# Changing an antibody against a helix-turn-helix regulator

The starting design is an antibody Fv with no settled position on its target, a helix-turn-helix transcriptional regulator from Cyanophyceae. All structures and outcomes here are computed, and none has been confirmed by experiment.

Target sequence: MPMRNRINELIQTLGVSAYRFAEQTGITKNTVYLLKNNPSQFPSSEVFDRIISVYKVTPNDIVEWYPEGGDQGATDR

Starting design: VH: QVQLVESGGGLVKPGGSLRLSCAASGFTFSSYDMSWVRQAPGKGLEWVGRIENKADNSTTDYAAPVKGRFTFSRDDSKNTLYLQMSSLKTEDTALYYCTTDSNGRDNPYAYFEYWGQGTLVTVSS VL: DIQMTQSPSSLSASVGDRVTITCRASQSISKDLNWYQQKPGKAPKFLIYAANKLAGGVPSRFRGSGSGTDFTLTISSLQPEDFATYYCQQDYRGPETFGQGTKVEIK

Predicted complex (target, then binder):
Amino acid sequence: MPMRNRINELIQTLGVSAYRFAEQTGITKNTVYLLKNNPSQFPSSEVFDRIISVYKVTPNDIVEWYPEGGDQGATDR
Amino acid sequence: QVQLVESGGGLVKPGGSLRLSCAASGFTFSSYDMSWVRQAPGKGLEWVGRIENKADNSTTDYAAPVKGRFTFSRDDSKNTLYLQMSSLKTEDTALYYCTTDSNGRDNPYAYFEYWGQGTLVTVSS
Amino acid sequence: DIQMTQSPSSLSASVGDRVTITCRASQSISKDLNWYQQKPGKAPKFLIYAANKLAGGVPSRFRGSGSGTDFTLTISSLQPEDFATYYCQQDYRGPETFGQGTKVEIK
Repeated sequence: MPMRNRINELIQTLGVSAYRFAEQTGITKNTVYLLKNNPSQFPSSEVFDRIISVYKVTPNDIVEWYPEGGDQGATDR
Repeated sequence: QVQLVESGGGLVKPGGSLRLSCAASGFTFSSYDMSWVRQAPGKGLEWVGRIENKADNSTTDYAAPVKGRFTFSRDDSKNTLYLQMSSLKTEDTALYYCTTDSNGRDNPYAYFEYWGQGTLVTVSS
Repeated sequence: DIQMTQSPSSLSASVGDRVTITCRASQSISKDLNWYQQKPGKAPKFLIYAANKLAGGVPSRFRGSGSGTDFTLTISSLQPEDFATYYCQQDYRGPETFGQGTKVEIK
């Protein structure tokens, strides 16, 4: 059941740079770029916690089920 | 061959303004984040700020000493990066480099891969 | 902000010497450290990323190592073209910060 991350879309909706997103969440810059540029990578629970704590978003803002041509289950990061 | 050429440097009094340009060629400019890095005479390197690529809405980040005084922009149709400087101070005196900030599309690592030769800004009474 | 402290600030060495430069971060930066080489009157040249990965075209005598807070750049056998100033730079968190530089001079 394919899942994909929505980090790129989230960053754009928030109107922040990827660098500011990393700074505000405390997620490393390399992890933010990995997730932003690779939707098949699944965020770790720590990444969820950091994002939700800062922006008051829901898990649905961070990942989605992608039934049409989606990736296989993502590797946890 | 990647090439970055800065221009627009010069001598200016404190409180003055200058606009720097960086002409880019040899790569898909709109796909790259770009940074400015400066080097005061005889000193080390200092990051000035970043402007993200077109797909990331050209969002900007500035180092604290220049925030509110410097504004980055880019014209992807002309492959040109701009730095508008205002309220210049003597401590802004430096050689200003434009650099590619690595894009992370297939590579999550960030680094300043390509550099111009710099343009000198001197802020002096 | 993350401060990067290089040591030594300068050193003198002969062709063929093994040279080691250190860089210390004020907090853990994982392996998110880059190295640059700058010769007088020239722009910096990208040398190493991710602490230990060589940029394209960089000779194998250059080696980066470390993680966390302590990093080293080693030149296993110094060549005449290696006399330059070397800078470390962290890309872990904004603002990007550089070390003060280490000047490698001819003895």

H: and L: mark the binder's heavy and light chains, each numbered sequentially, and unprefixed residues belong to the target. Each variant is built on and compared with the current lead, initially the starting design.

## Variant 1

Could you tell me whether changing H: proline 108 to glutamate improves affinity?

No, predicted affinity is about steady, and the change is set aside. A rigid ring in CDR-H3 gives way to a flexible acid, but neither version docks reliably enough to compare contacts.

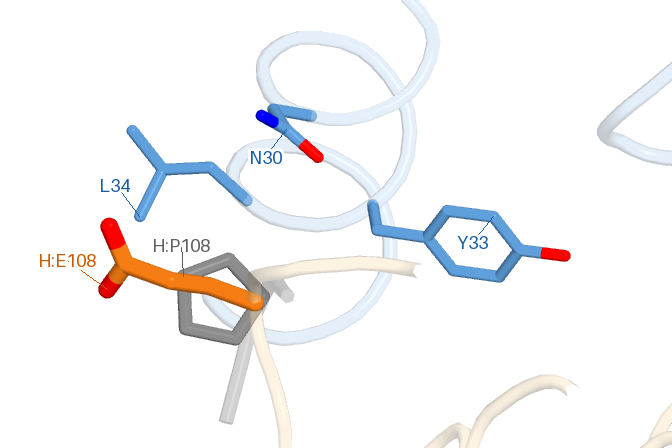
H: proline 108 to glutamate, with the old side chain gray, the new one orange and target Asn30, Tyr33 and Leu34 blue. Here and below, any dashes link polar atoms that lie close in one sampled model; some don't hold up in repeat predictions, and the text doesn't count them.

## Variant 2

What do H: glutamate 52 to aspartate, H: alanine 110 to glutamine and L: arginine 93 to tyrosine do to binding?

They impair predicted binding and are dropped. The CDR-H2 acid shortens, CDR-H3 gains an amide and CDR-L3 trades a charge for a ring. With the placement still uncertain, no contact explains the loss.

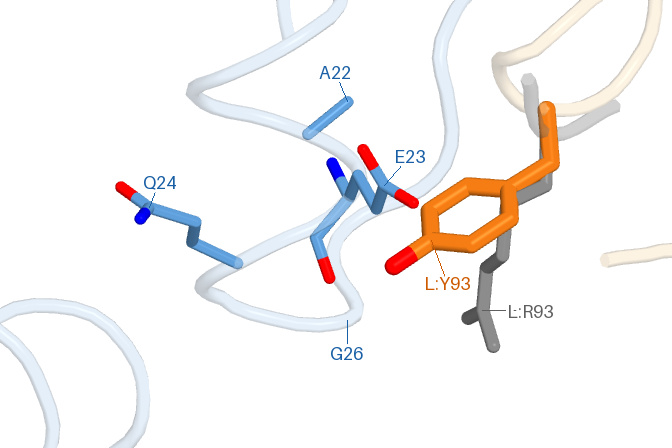
L: arginine 93 to tyrosine, with target Ala22, Glu23, Gln24 and Gly26.

## Variant 3

What would you expect from H: arginine 50 to methionine, H: glycine 104 to aspartate and L: tyrosine 92 to valine?

Expect roughly unchanged binding, so the current lead stays. CDR-H2 loses a positive charge, CDR-H3 gains a negative one and CDR-L3 loses a ring, yet no clear binding position emerges.

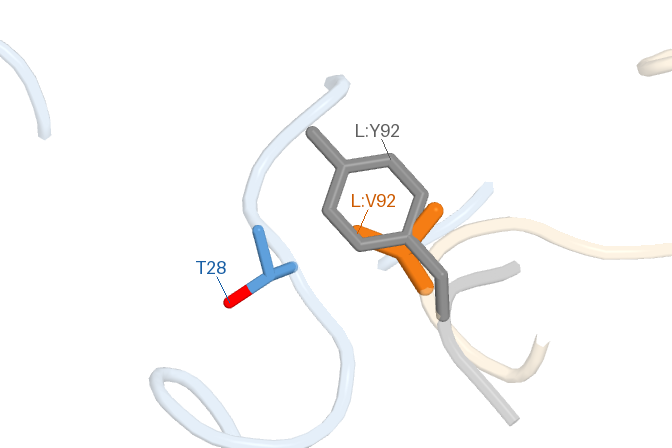
L: tyrosine 92 to valine, with target Thr28.

## Variant 4

Might a variant with H: glycine 104 to threonine and H: aspartate 106 to asparagine bind more poorly?

No, predicted binding is similar. These changes should restrict the CDR-H3 backbone and remove a charge, but the docking remains unresolved. Neither is kept.

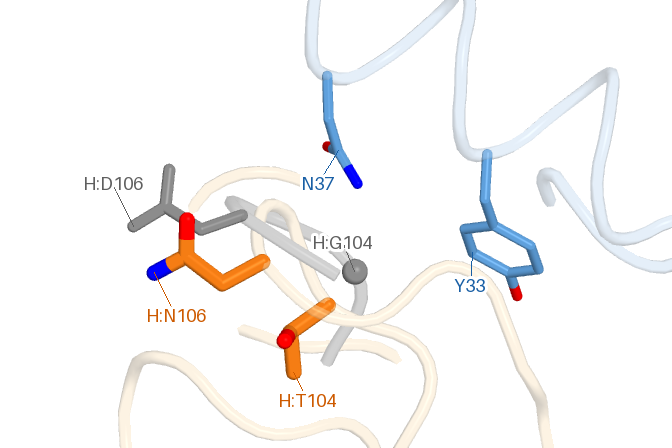
H: glycine 104 to threonine and H: aspartate 106 to asparagine, with target Tyr33 and Asn37.

## Variant 5

Do H: arginine 50 to methionine, H: glutamate 52 to tyrosine and L: proline 95 to asparagine improve affinity?

No, predicted affinity drops, and all three are discarded. Two charged CDR-H2 residues become more hydrophobic, while CDR-L3 loses a backbone constraint. There are no dependable contacts to show which matters.

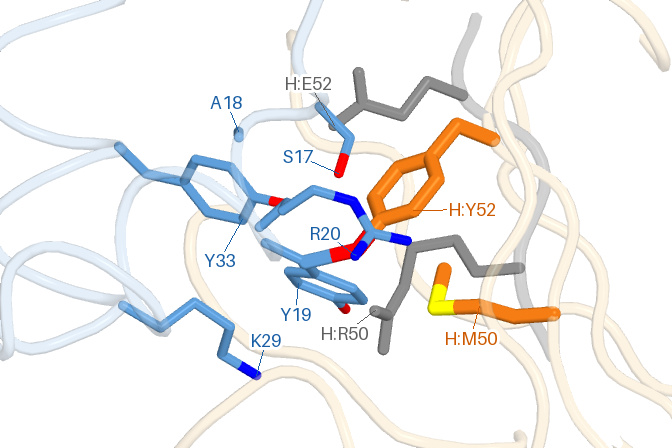
H: glutamate 52 to tyrosine and H: arginine 50 to methionine, with target Ser17, Ala18, Tyr19 and Lys29.

## Variant 6

How do H: glutamate 52 to glutamine, H: proline 108 to glutamine and H: tyrosine 109 to lysine affect binding?

They weaken modelled binding and are left behind. Neutralizing a CDR-H2 acid and adding lysine to CDR-H3 make the binder more positive, but without a trustworthy complex the cause stays open.

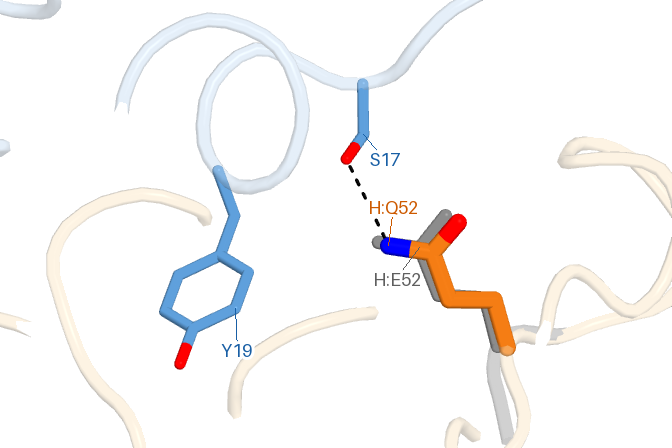
H: glutamate 52 to glutamine, with target Ser17 and Tyr19 and the old binder overlaid on the new pose.

## Variant 7

What would you expect if H: proline 108 were changed to serine?

Expect about the same binding. The serine can now be placed, grazing target Asn30 and Leu34, but such light contact probably adds little. The starting design remains the current lead.

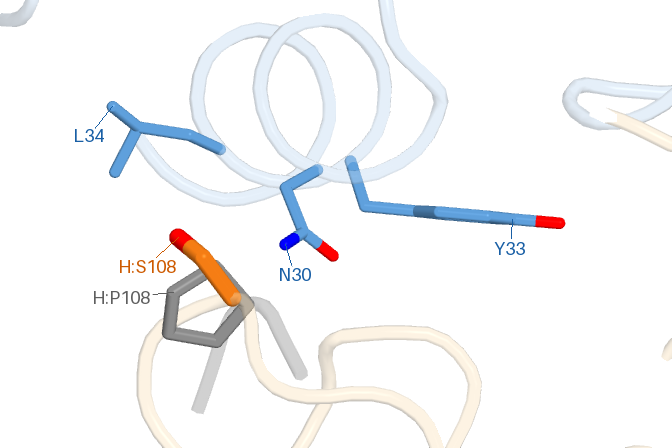
H: proline 108 to serine, with target Asn30, Tyr33 and Leu34.

## Variant 8

Might changing H: aspartate 33 to glutamine make binding poorer?

Yes, poorer binding is expected, so aspartate stays. A short CDR-H1 acid becomes a longer, neutral amide. Neither design settles on the target, leaving the loss unexplained.

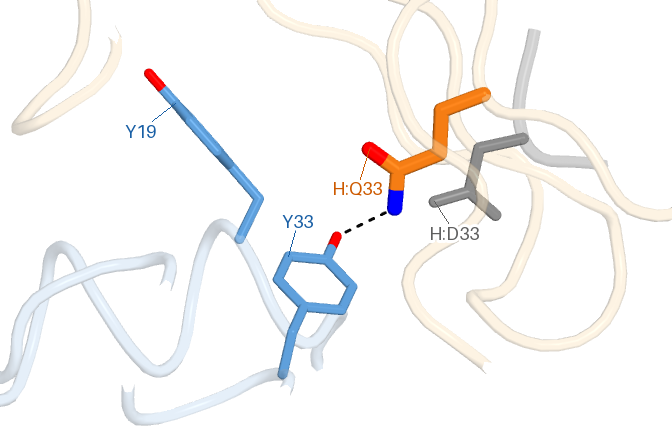
H: aspartate 33 to glutamine, with target Tyr19 and Tyr33.

## Variant 9

Could you tell me whether changing H: arginine 50 to leucine improves affinity?

Yes, predicted affinity improves greatly, and this becomes the current lead. The binder now takes a definite position, with H:Leu50 in CDR-H2 resting against target Tyr19.

A compact hydrophobic side chain plausibly suits that ring better than a long, charged one. Removing the charge may not suffice, since methionine brings no gain in variants 3 and 5, although their other changes cloud the comparison.

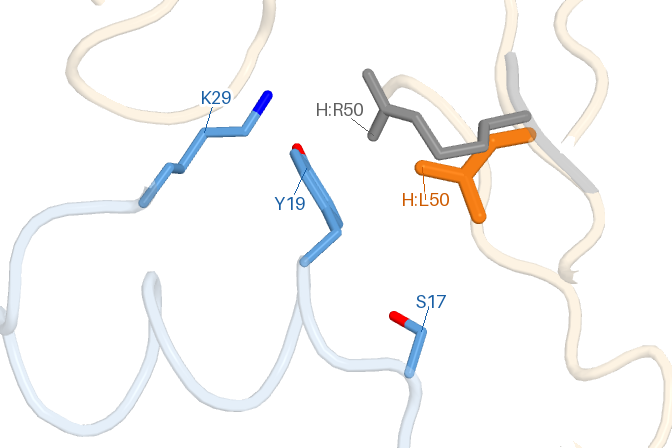
H: arginine 50 to leucine, with target Ser17, Tyr19 and Lys29.

## Variant 10

What does changing H: glutamate 52 to tyrosine do to binding?

It severely impairs predicted binding and is rejected. In the current lead, this CDR-H2 glutamate lies against target Ser17 and hydrogen-bonds to the Ala18 backbone. With tyrosine, the binder loses its defined position, probably because the bulky ring cannot reproduce that close polar fit.

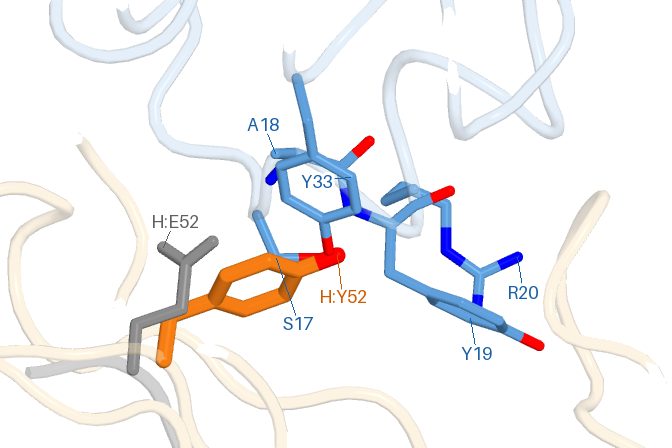
H: glutamate 52 to tyrosine, overlaid on the earlier pose, with target Ser17, Ala18 and Tyr19.

## Variant 11

What would you expect from H: asparagine 103 to histidine and L: aspartate 91 to tryptophan?

Expect stronger binding, and both changes join the current lead. In CDR-H3, histidine keeps the asparagine's packing against target Tyr33 but gives up its hydrogen bond. In CDR-L3, where aspartate only brushes target Lys29, tryptophan lies against both Lys29 and Asn30.

The broad indole may help by covering the lysine's hydrocarbon stem, but neither change is tested alone, so the credit belongs to the pair.

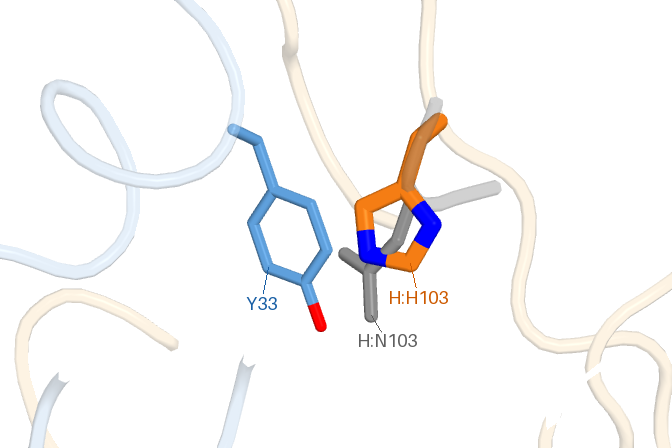
H: asparagine 103 to histidine, with target Tyr33.

## Variant 12

Might changing H: proline 108 to glycine make binding poorer?

No, predicted binding is similar, and the current lead stands. Proline nestles against target Asn30, Tyr33 and Leu34, whereas glycine merely skims Asn30 and Leu34. L:Trp91 also loses its packing against Lys29. The contacts do not explain why these losses cost so little.

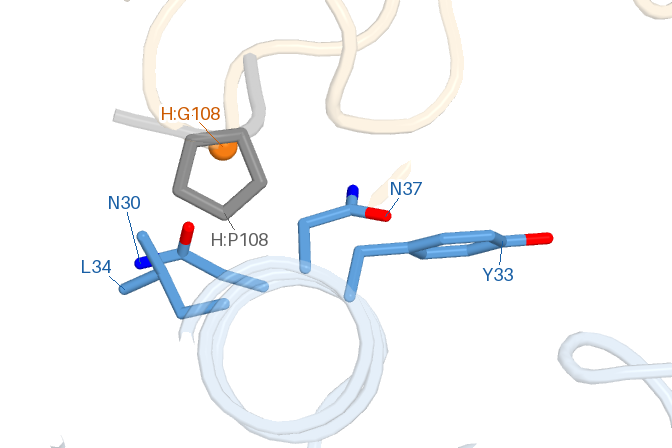
H: proline 108 to glycine, with target Asn30, Tyr33, Leu34 and Asn37.

## Variant 13

Does changing H: histidine 103 to glutamate improve affinity?

No, predicted affinity drops sharply, so histidine stays. Its ring rests against target Tyr33, while glutamate finds no lasting partner. Since asparagine also engages Tyr33, this spot seems to prefer a neutral polar group to a carboxylate, which is costly to take out of water.

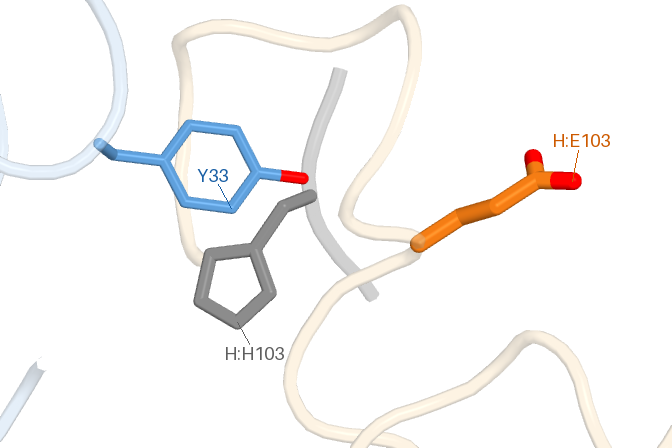
H: histidine 103 to glutamate, with target Tyr33.

## Variant 14

What does changing H: threonine 59 to serine do to binding?

It impairs predicted binding, and threonine is retained. This CDR-H2 threonine contacts target Val16 and Ser17, but serine reaches only Ser17. The missing methyl group probably supplies useful hydrophobic contact with the valine.

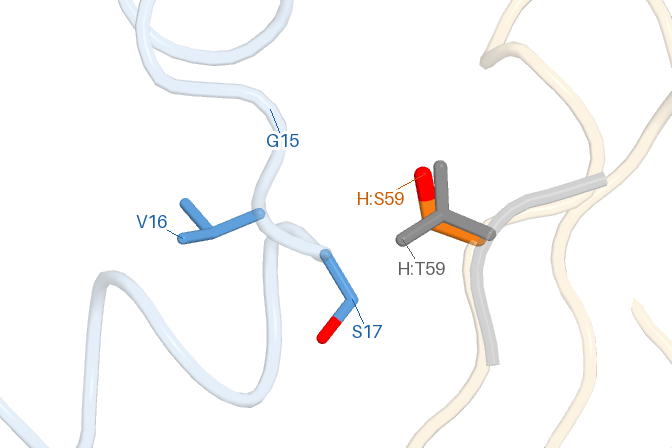
H: threonine 59 to serine, with target Gly15, Val16 and Ser17.

## Variant 15

What would you expect from H: glycine 104 to glutamine, H: proline 108 to glycine and H: tyrosine 109 to serine?

Expect stronger binding, and all three CDR-H3 changes enter the current lead. H:Gly104 grazes target Asn37, while its replacement has no steady contact. The proline's packing against Asn30, Tyr33 and Leu34 fades to a light touch. H:Ser109 brushes Asn30, where the tyrosine has no consistent partner.

These contacts do not account for the gain. Moving a glycine and shedding bulk might relax the loop, but that is conjecture, and H:Gly108 alone is about neutral in variant 12.

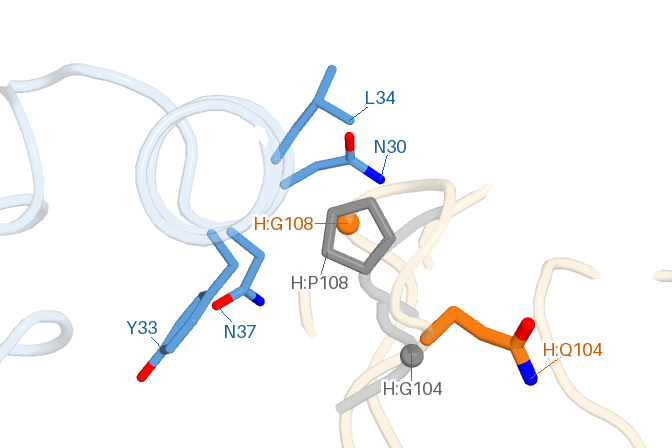
H: proline 108 to glycine and H: glycine 104 to glutamine, with target Asn30, Tyr33, Leu34 and Asn37.

## Variant 16

Might changing L: proline 95 to phenylalanine make binding poorer?

Yes, poorer binding is expected, so proline stays in CDR-L3. Phenylalanine presses against target Tyr19, which proline hardly reaches, and the L:Gly94 backbone gains a hydrogen bond to Lys29. However, L:Arg93 now sits near target Arg50. That repulsion, or the loss of proline's hold on the loop's shape, may outweigh the added contacts.

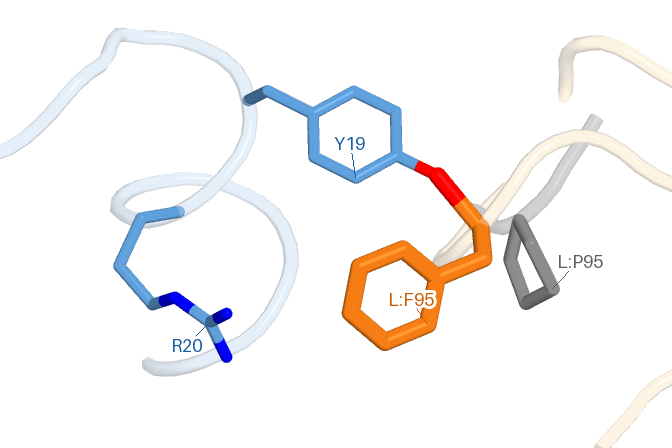
L: proline 95 to phenylalanine, with target Tyr19 and Arg20.

## What this target wants

The best design is variant 15, with a confidently modelled interface and far better predicted binding than the start. It carries H:Leu50, H:His103, H:Gln104, H:Gly108, H:Ser109 and L:Trp91.

Final design: VH: QVQLVESGGGLVKPGGSLRLSCAASGFTFSSYDMSWVRQAPGKGLEWVGLIENKADNSTTDYAAPVKGRFTFSRDDSKNTLYLQMSSLKTEDTALYYCTTDSHQRDNGSAYFEYWGQGTLVTVSS VL: DIQMTQSPSSLSASVGDRVTITCRASQSISKDLNWYQQKPGKAPKFLIYAANKLAGGVPSRFRGSGSGTDFTLTISSLQPEDFATYYCQQWYRGPETFGQGTKVEIK

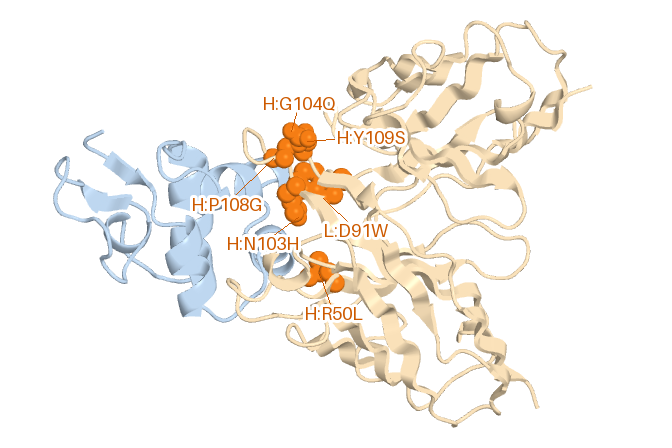
The final complex, with the target pale blue, the binder pale orange and side chains that differ from the start as orange spheres.

The predictions favor hydrophobic cover for target Tyr19, supplied by a compact H:Leu50 alongside framework H:Trp47. Nearby, they favor H:Glu52 for its hydrogen bond to the Ala18 backbone and H:Thr59 for its reach to Val16. They also favor the pairing of H:His103 against Tyr33 with a broad aromatic, L:Trp91, over Lys29 and Asn30.

Acids meet the target's positive charges in the model: H:Asp56 with Lys36, H:Asp61 with Arg20 and L:Glu96 with Lys29. Backbone hydrogen bonds join H:Ala55 to Gln12, H:Arg105 to Asn38, L:Tyr92 to Lys29 and L:Gly94 to Glu23. No variant isolates these contacts, or the possible repulsion between H:Lys67 and Arg20.

The predictions argue against arginine at H:50, tyrosine at H:52, serine at H:59, glutamate at H:103 and phenylalanine at L:95. They tolerate lighter packing at H:108, and they suggest caution about added bulk that brings like charges together.